Engineer: The target is a DUF2922 domain-containing protein from Secundilactobacillus: MKNEEKTVLQLRFKGTDDKVHTFSFPKAAAGLTTEIIADAMNAIATLGLFDRKGVTLYVSAVSGAYVKTTTQELYTV

The starting nanobody, numbered sequentially along its chain, is: DVQLVESGGGLVQPGGSLRLSCAASGFTLSTNLAGWFRQAPGKEREFIGAIIWALGLIFYAVSVKGRFTISRDNSKNTLYLQMNSLRPEDTAVYYCAAARRVAGLEERYFAYWGQGTLVTVSS

Backbone model:
Amino acid sequence: MKNEEKTVLQLRFKGTDDKVHTFSFPKAAAGLTTEIIADAMNAIATLGLFDRKGVTLYVSAVSGAYVKTTTQELYTV
Amino acid sequence: DVQLVESGGGLVQPGGSLRLSCAASGFTLSTNLAGWFRQAPGKEREFIGAIIWALGLIFYAVSVKGRFTISRDNSKNTLYLQMNSLRPEDTAVYYCAAARRVAGLEERYFAYWGQGTLVTVSS
Repeated sequence: MKNEEKTVLQLRFKGTDDKVHTFSFPKAAAGLTTEIIADAMNAIATLGLFDRKGVTLYVSAVSGAYVKTTTQELYTV
Repeated sequence: DVQLVESGGGLVQPGGSLRLSCAASGFTLSTNLAGWFRQAPGKEREFIGAIIWALGLIFYAVSVKGRFTISRDNSKNTLYLQMNSLRPEDTAVYYCAAARRVAGLEERYFAYWGQGTLVTVSS
């Protein structure tokens, strides 16, 4: 029985459209501290460099989390 | 202590390419922000680009976007700047810089600086 485990850092922001947008970092370092994450999110929000169709996606920080996804493969041909 | 050493500068013709390296040593903390600045004679230091090291997120100044590429090699603790389609106005001393915290991209947020490497773009 094969198990796969993936961990992705997900930073969630509110955009100018008042909706939550997720910025995902699959290659982020493991074990980043709350202070490092907060600083990085603040910098991303301050720079305001990510727009899509007139919406600035990452305007104010909401949350940051490591999201672990475990896949259990039950059958393979 | 953090030490940053640039290398790879030199003389190159317009339209040419050059790759700069910045070897870092003495990092006791994960460097959150590392990047490149340049200073032409008689001018203030100009931001070129930076990486939020922990995220791998890279930013470029408009003047170099599409021509310069920043990359890193974690195993060698080294930052790179690949410069393509070089122009005479790219002539400057290029500096590697780093900060322990990501507070912004302005020069004042970088606590650690290399000695600089001269790039001359001339016929």

Analyst: All structures and outcomes here are predicted rather than measured, and real binding may differ.

Engineer: If the starting binder acquires L55F in CDR2, which way does binding move?

Analyst: Sharply downward, the prediction says. L55 nestles against the target's L11, F25 and A40, whereas the variant has no reliable pose. The rigid ring may fit this hydrophobic site poorly.

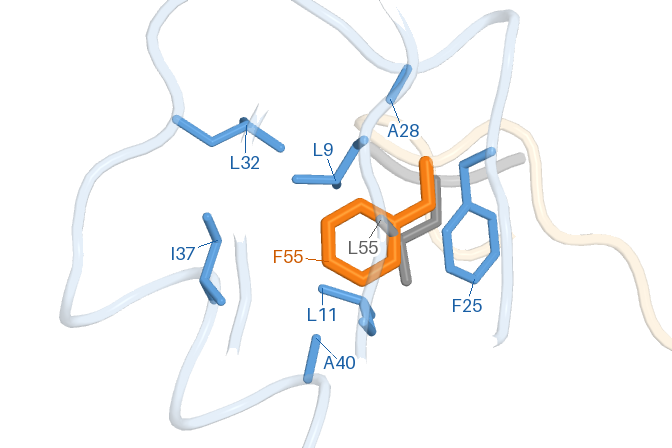
L55F, old side chain gray and new orange, with target residues including L11, F25 and A40 in blue. In every panel, a dashed line is a polar contact in that particular model; the text follows the consensus of the predictions, so the two can differ.

Engineer: How does L57I, also in CDR2, fare against the start?

Analyst: It is predicted to fare far worse. L57 lies against the target's F23, F25, I44 and F50, but with isoleucine the binder cannot be placed with confidence. Both are hydrophobic, so shape probably matters.

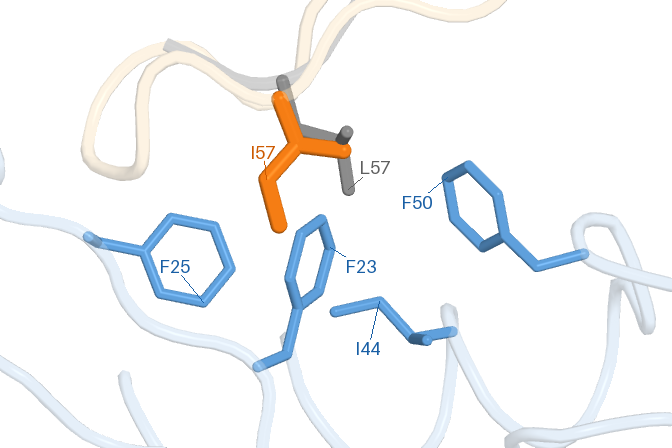
L57I beside target F23, F25, I44 and F50.

Engineer: What is the expected outcome of S30A+N32L+A103Y?

Analyst: Probably improved binding, making this the running best. In CDR1, position 30 still has no lasting contact, while the new leucine reaches target D39. In CDR3, Y103 grazes target T46 and V102 gains target L47. Added packing may help, though no single mutation can take the credit.

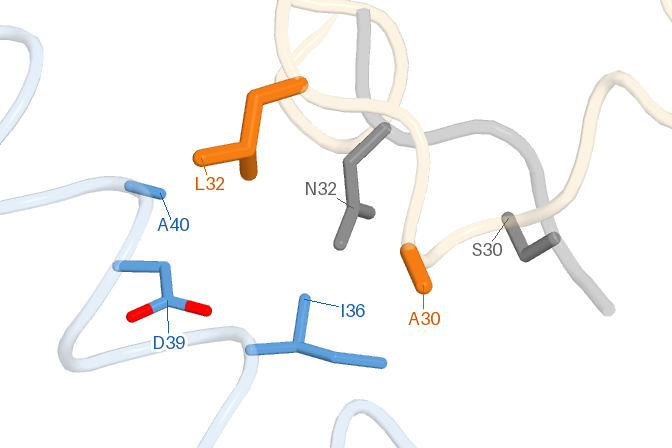
N32L and S30A with target I36, D39 and A40.

Engineer: Does L32M+F59Y+V102Q raise binding?

Analyst: No, predicted binding drops steeply, and the pose becomes uncertain. Beforehand, binder L32 meets target D39, F59 in CDR2 meets target L47 and L49, and V102 meets target A43 and L47. Polar groups may be unwelcome on that nonpolar patch, but the three effects cannot be separated.

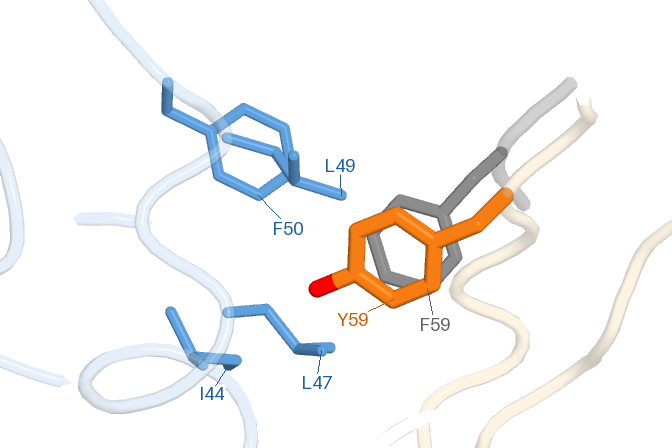
F59Y near target I44, L47, L49 and F50.

Engineer: Suppose the running best acquires A54V in CDR2. Where does binding go?

Analyst: Upward, by prediction, and the mutation is kept. Position 54 retains its backbone hydrogen bond to target A29 and its contact with target L32, and now reaches target I36. Valine's two extra methyl groups plausibly fill a small gap.

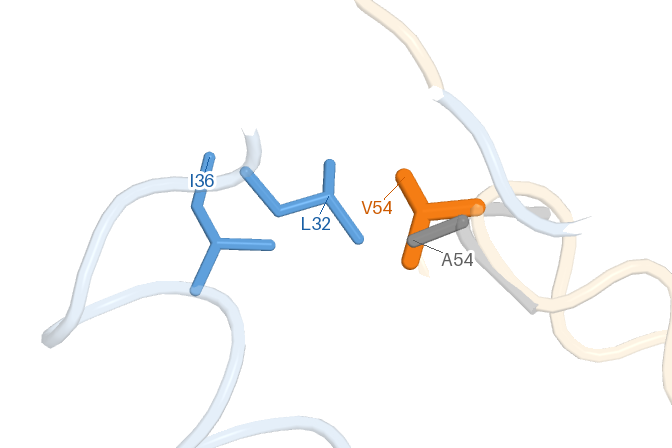
A54V beside target L32 and I36.

Engineer: How does L32V+I52L+V54K compare with the running best?

Analyst: Far worse in the model, with no dependable pose. Binder L32 and CDR2's I52 only brush the target beforehand, while V54 sits against target L32 and I36. A charge between those hydrophobic residues could be costly, though the other mutations may contribute.

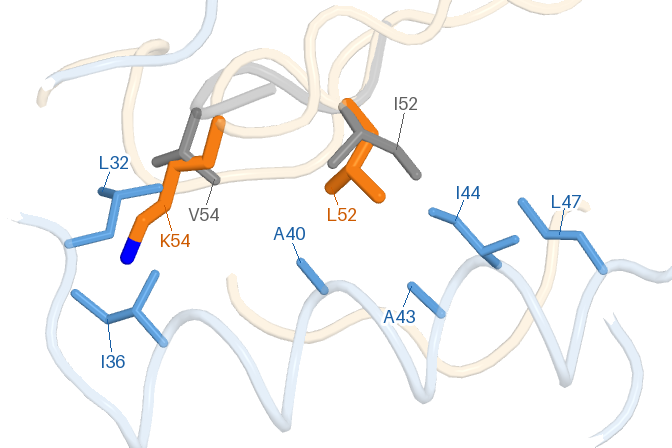
V54K and I52L laid onto the earlier pose, with target L32, I36, A43, I44 and L47.

Engineer: What should we expect from L32D in the binder?

Analyst: Much weaker predicted binding. Leucine's light touch on target D39 and A40 disappears, the pose shifts, and binder L57 loses target F23. Repulsion between the new aspartate and D39 is a likely cause.

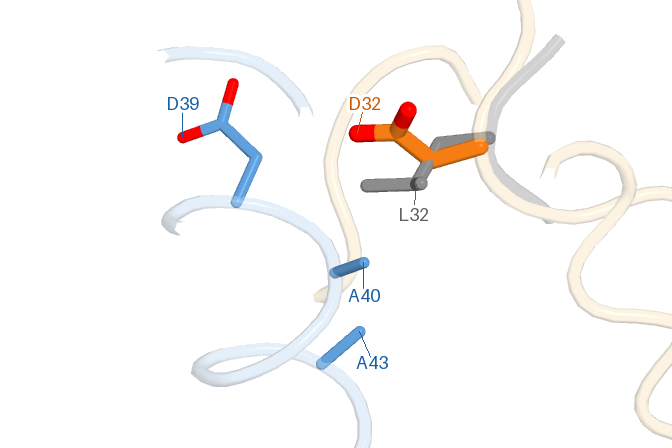
Binder L32D near target D39, A40 and A43.

Engineer: Say whether V54T+G104E+L105K raises binding.

Analyst: It doesn't; modelled binding falls a long way, and no trustworthy pose emerges. V54 loses its purely nonpolar character beside target L32 and I36. In CDR3, charges replace G104, which skims target T46 and L47, and L105, which rests on L47. The added polarity probably suits these surfaces badly.

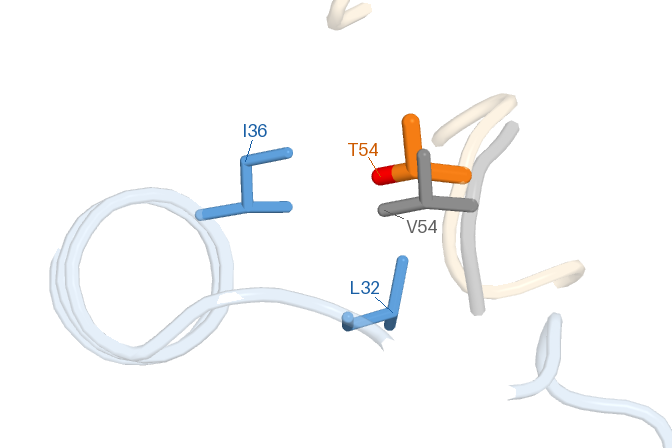
V54T laid onto the earlier pose, beside target L32 and I36.

Engineer: Which direction would V54Y+G104Q+L105Y take binding?

Analyst: Steeply downward, as computed. Y54 adds target A40, Q104 only grazes target T46, Y105 keeps target L47, and binder R101 gains a salt bridge to target D39. However, binder L55 loses target L11, A40 and I44, so the added bulk may lever it out of place.

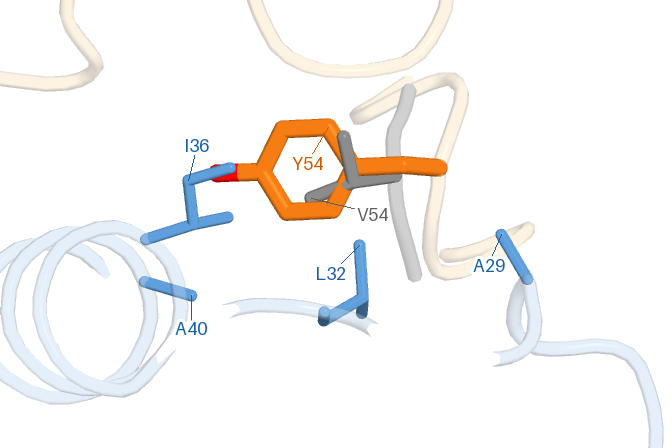
V54Y with target A29, L32, I36 and A40.

Engineer: How does G104S fare?

Analyst: About equally in the prediction, so glycine stays. Glycine skims target T46 and L47, and serine skims only L47. A small side chain seems to matter little at this edge.

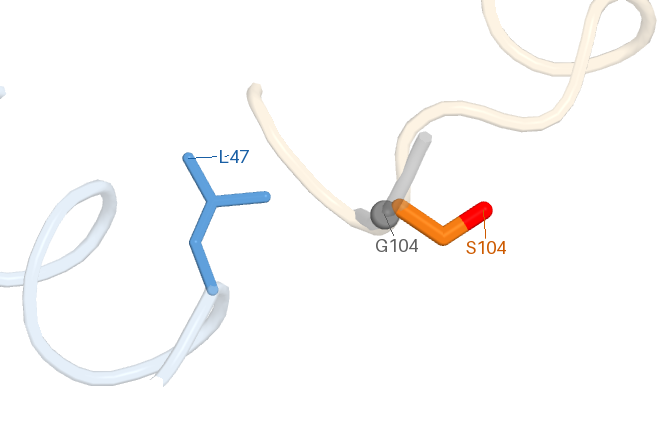
G104S beside target L47.

Engineer: What is the expected result of A34M in CDR1?

Analyst: Probably improved binding, and it becomes the running best. Neither residue holds a steady contact with the target, so the contacts don't explain the predicted gain.

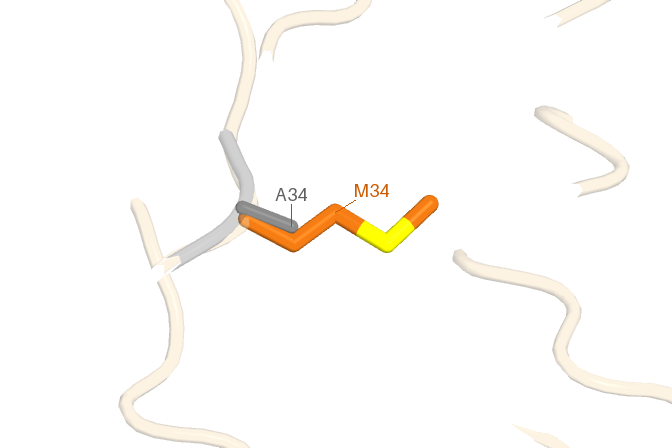
A34M, with no target residue close enough to draw.

Engineer: Does L55D increase binding?

Analyst: No, it is expected to lower it greatly. Leucine sits among target L11, F25, A40 and I44, and the variant has no convincing pose. Burying a carboxylate there would presumably strip away its water without offering a partner.

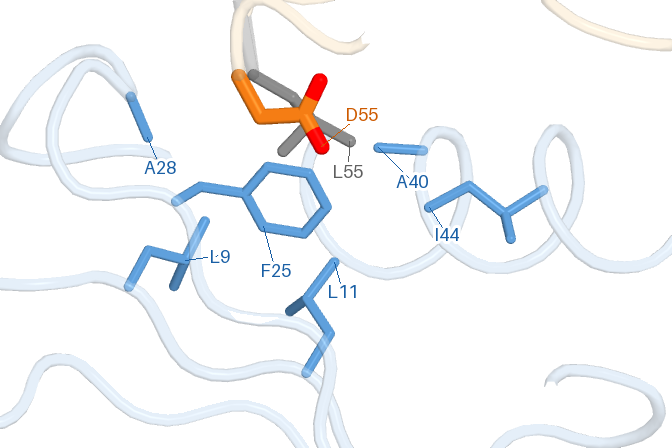
L55D laid onto the earlier pose, among target L11, F25, A40 and I44.

Engineer: With L29R in CDR1, where would binding move?

Analyst: Probably nowhere; the prediction is flat, and leucine stays. Leucine lightly touches target L32 and I36, while arginine leans on that L32 and hydrogen bonds to the backbone of target A30 and G31. The cost of desolvating and ordering arginine may cancel those gains.

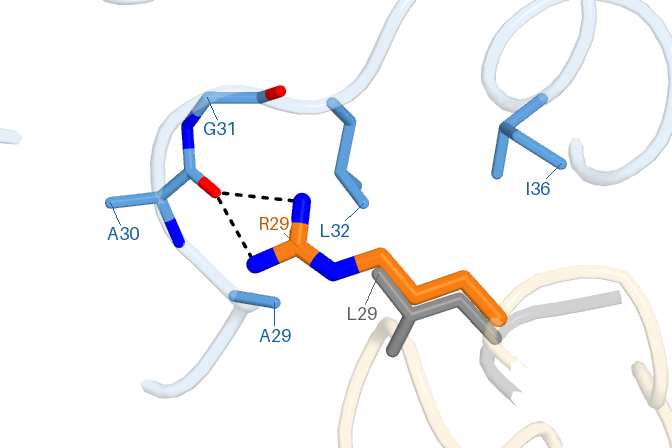
Binder L29R with target A30, G31, L32 and I36.

Engineer: How does M34A+V54A+G104S do against the running best?

Analyst: Far worse, according to the model. Position 54 loses target I36 and the hydrogen bond to target A29, binder L32 loses target D39, and L55 loses target I44. Contacts at 34 and 104 are unchanged. Since G104S alone is about neutral, undoing two helpful mutations is the likelier cause.

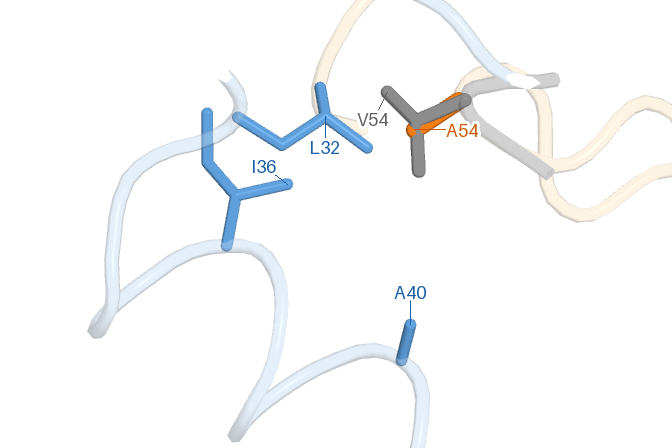
V54A near target L32, I36 and A40.

Engineer: What outcome is expected for V54M?

Analyst: Greatly diminished binding is predicted. Methionine keeps the hydrogen bond to target A29 and the packing against target L32 and I36, and binder F59 even gains target F50. These contacts don't account for the drop.

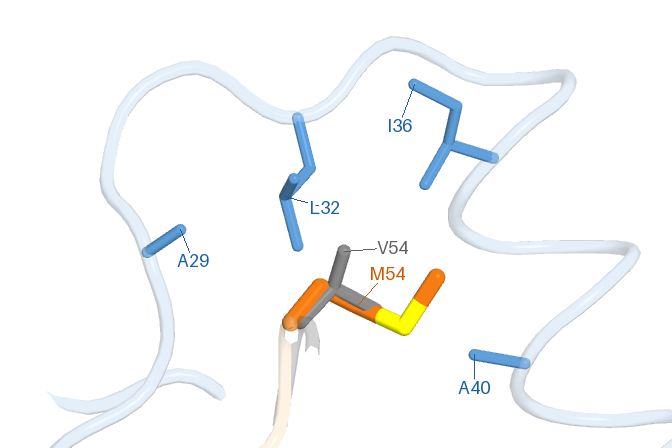
V54M with target A29, L32, I36 and A40.

Engineer: Does L55F raise binding in the current running best?

Analyst: It doesn't; computed binding again falls sharply. This time the ring keeps leucine's partners and adds target L9, L32 and M41, while binder L32 and I52 gain target A40 and I44, respectively. More contact need not mean a better fit, and here it may reflect crowding.

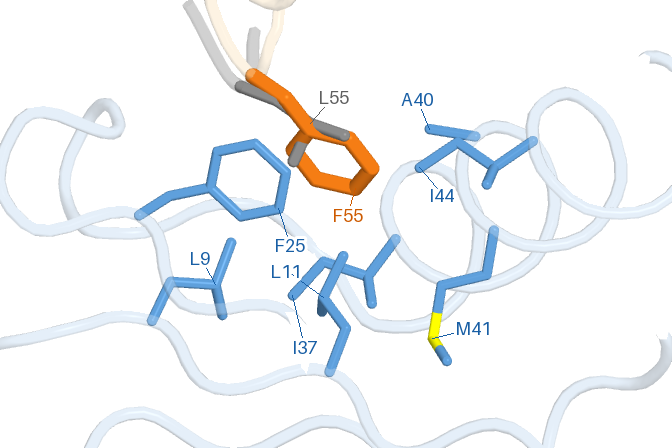
L55F among target L9, L11, F25, A40, M41 and I44.

Engineer: If the running best takes L57Q, which way does binding go?

Analyst: Downward, in the prediction. Glutamine still meets target F23, F25 and F50 but loses I44. Its polar amide is probably a poorer match for this aromatic patch.

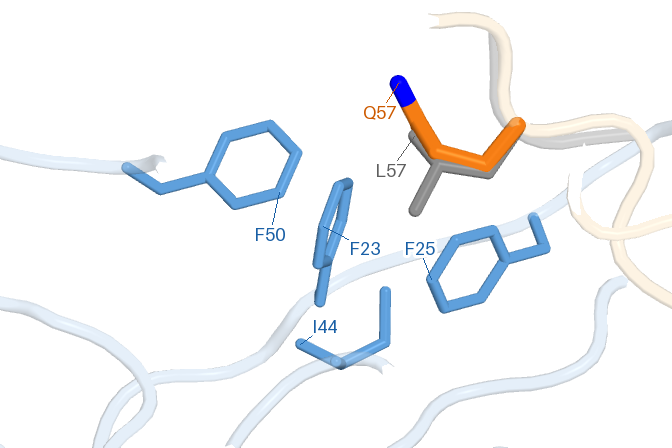
L57Q beside target F23, F25, I44 and F50.

Engineer: How does L29A+L55M+L57V fare?

Analyst: It is modelled as far worse. Binder A29 only brushes target I36, M55 trades target I44 for L9, and V57 keeps only target F25. Valine looks too short to span leucine's site, although this variant doesn't isolate it.

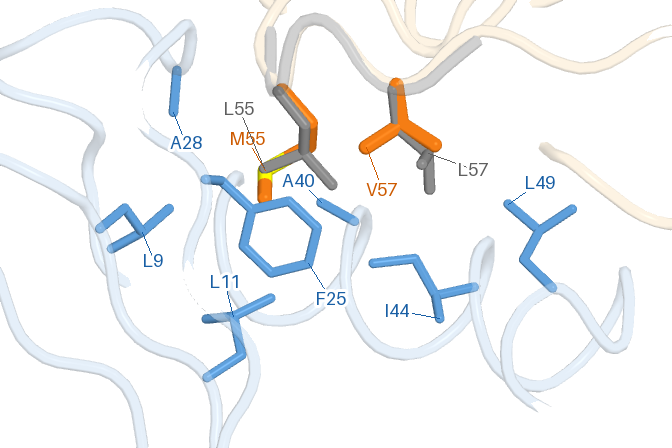
L55M and L57V with target L9, L11, F25, A40 and I44.

Engineer: What is expected of L55Y+L57Q+Y103L?

Analyst: Much poorer predicted binding, without a credible pose. Both leucines that meet target F25 and I44 give way to residues with polar groups, which may matter more than replacing Y103, with its faint touch on target T46.

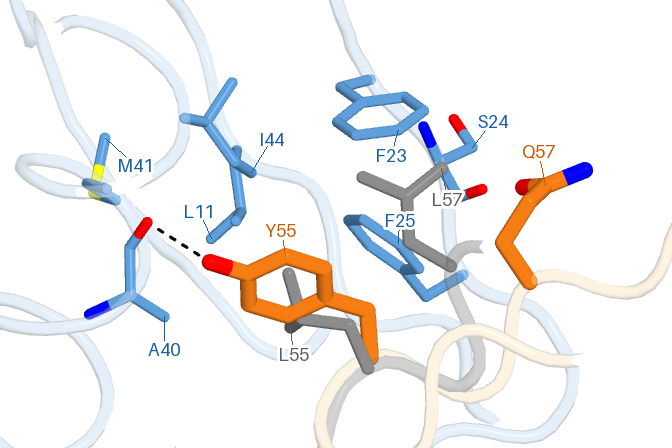
L55Y and L57Q with target L11, F23, F25, A40 and I44.

Engineer: Which design ranks best overall?

Analyst: The one carrying S30A+N32L+A34M+A54V+A103Y, predicted to bind far better than the start and with a confidently modelled interface: DVQLVESGGGLVQPGGSLRLSCAASGFTLATLLMGWFRQAPGKEREFIGAIIWVLGLIFYAVSVKGRFTISRDNSKNTLYLQMNSLRPEDTAVYYCAAARRVYGLEERYFAYWGQGTLVTVSS

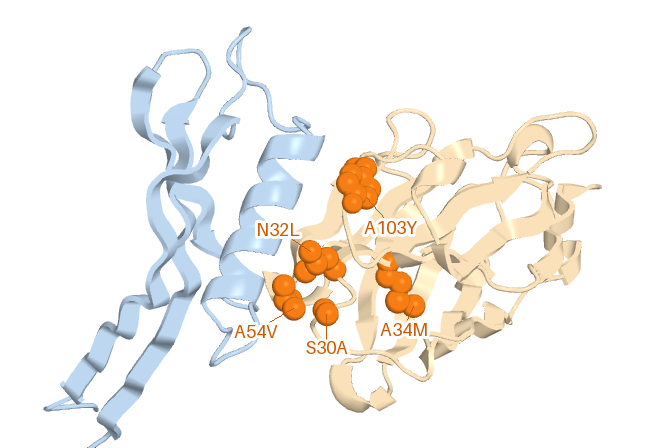
The final complex, target pale blue and binder pale orange, with side chains that differ from the start as orange spheres.

Engineer: What does this target want from a binder?

Analyst: The predictions favor a closely fitted hydrophobic surface centered on CDR2. They prefer leucine at 55, against target L11, F25, A40 and I44, and leucine at 57, against target F23, F25, I44 and F50. At 54, valine beats both alanine and methionine, meeting target L32 and I36 while its backbone bonds to target A29.

Around that core, binder F59, V102 and L105 cover target L47 with nonpolar side chains, though they are only varied alongside other mutations. Framework R72 hydrogen bonds to the backbone of target K27. In CDR1, the predictions favor leucine at 32, beside target D39, and methionine at 34, despite its lack of steady contact.

They argue against aspartate at 32 or 55, an aromatic ring at 55, and beta-branched or polar residues at 57. Extra contacts or hydrogen bonds alone are no assurance of better predicted binding.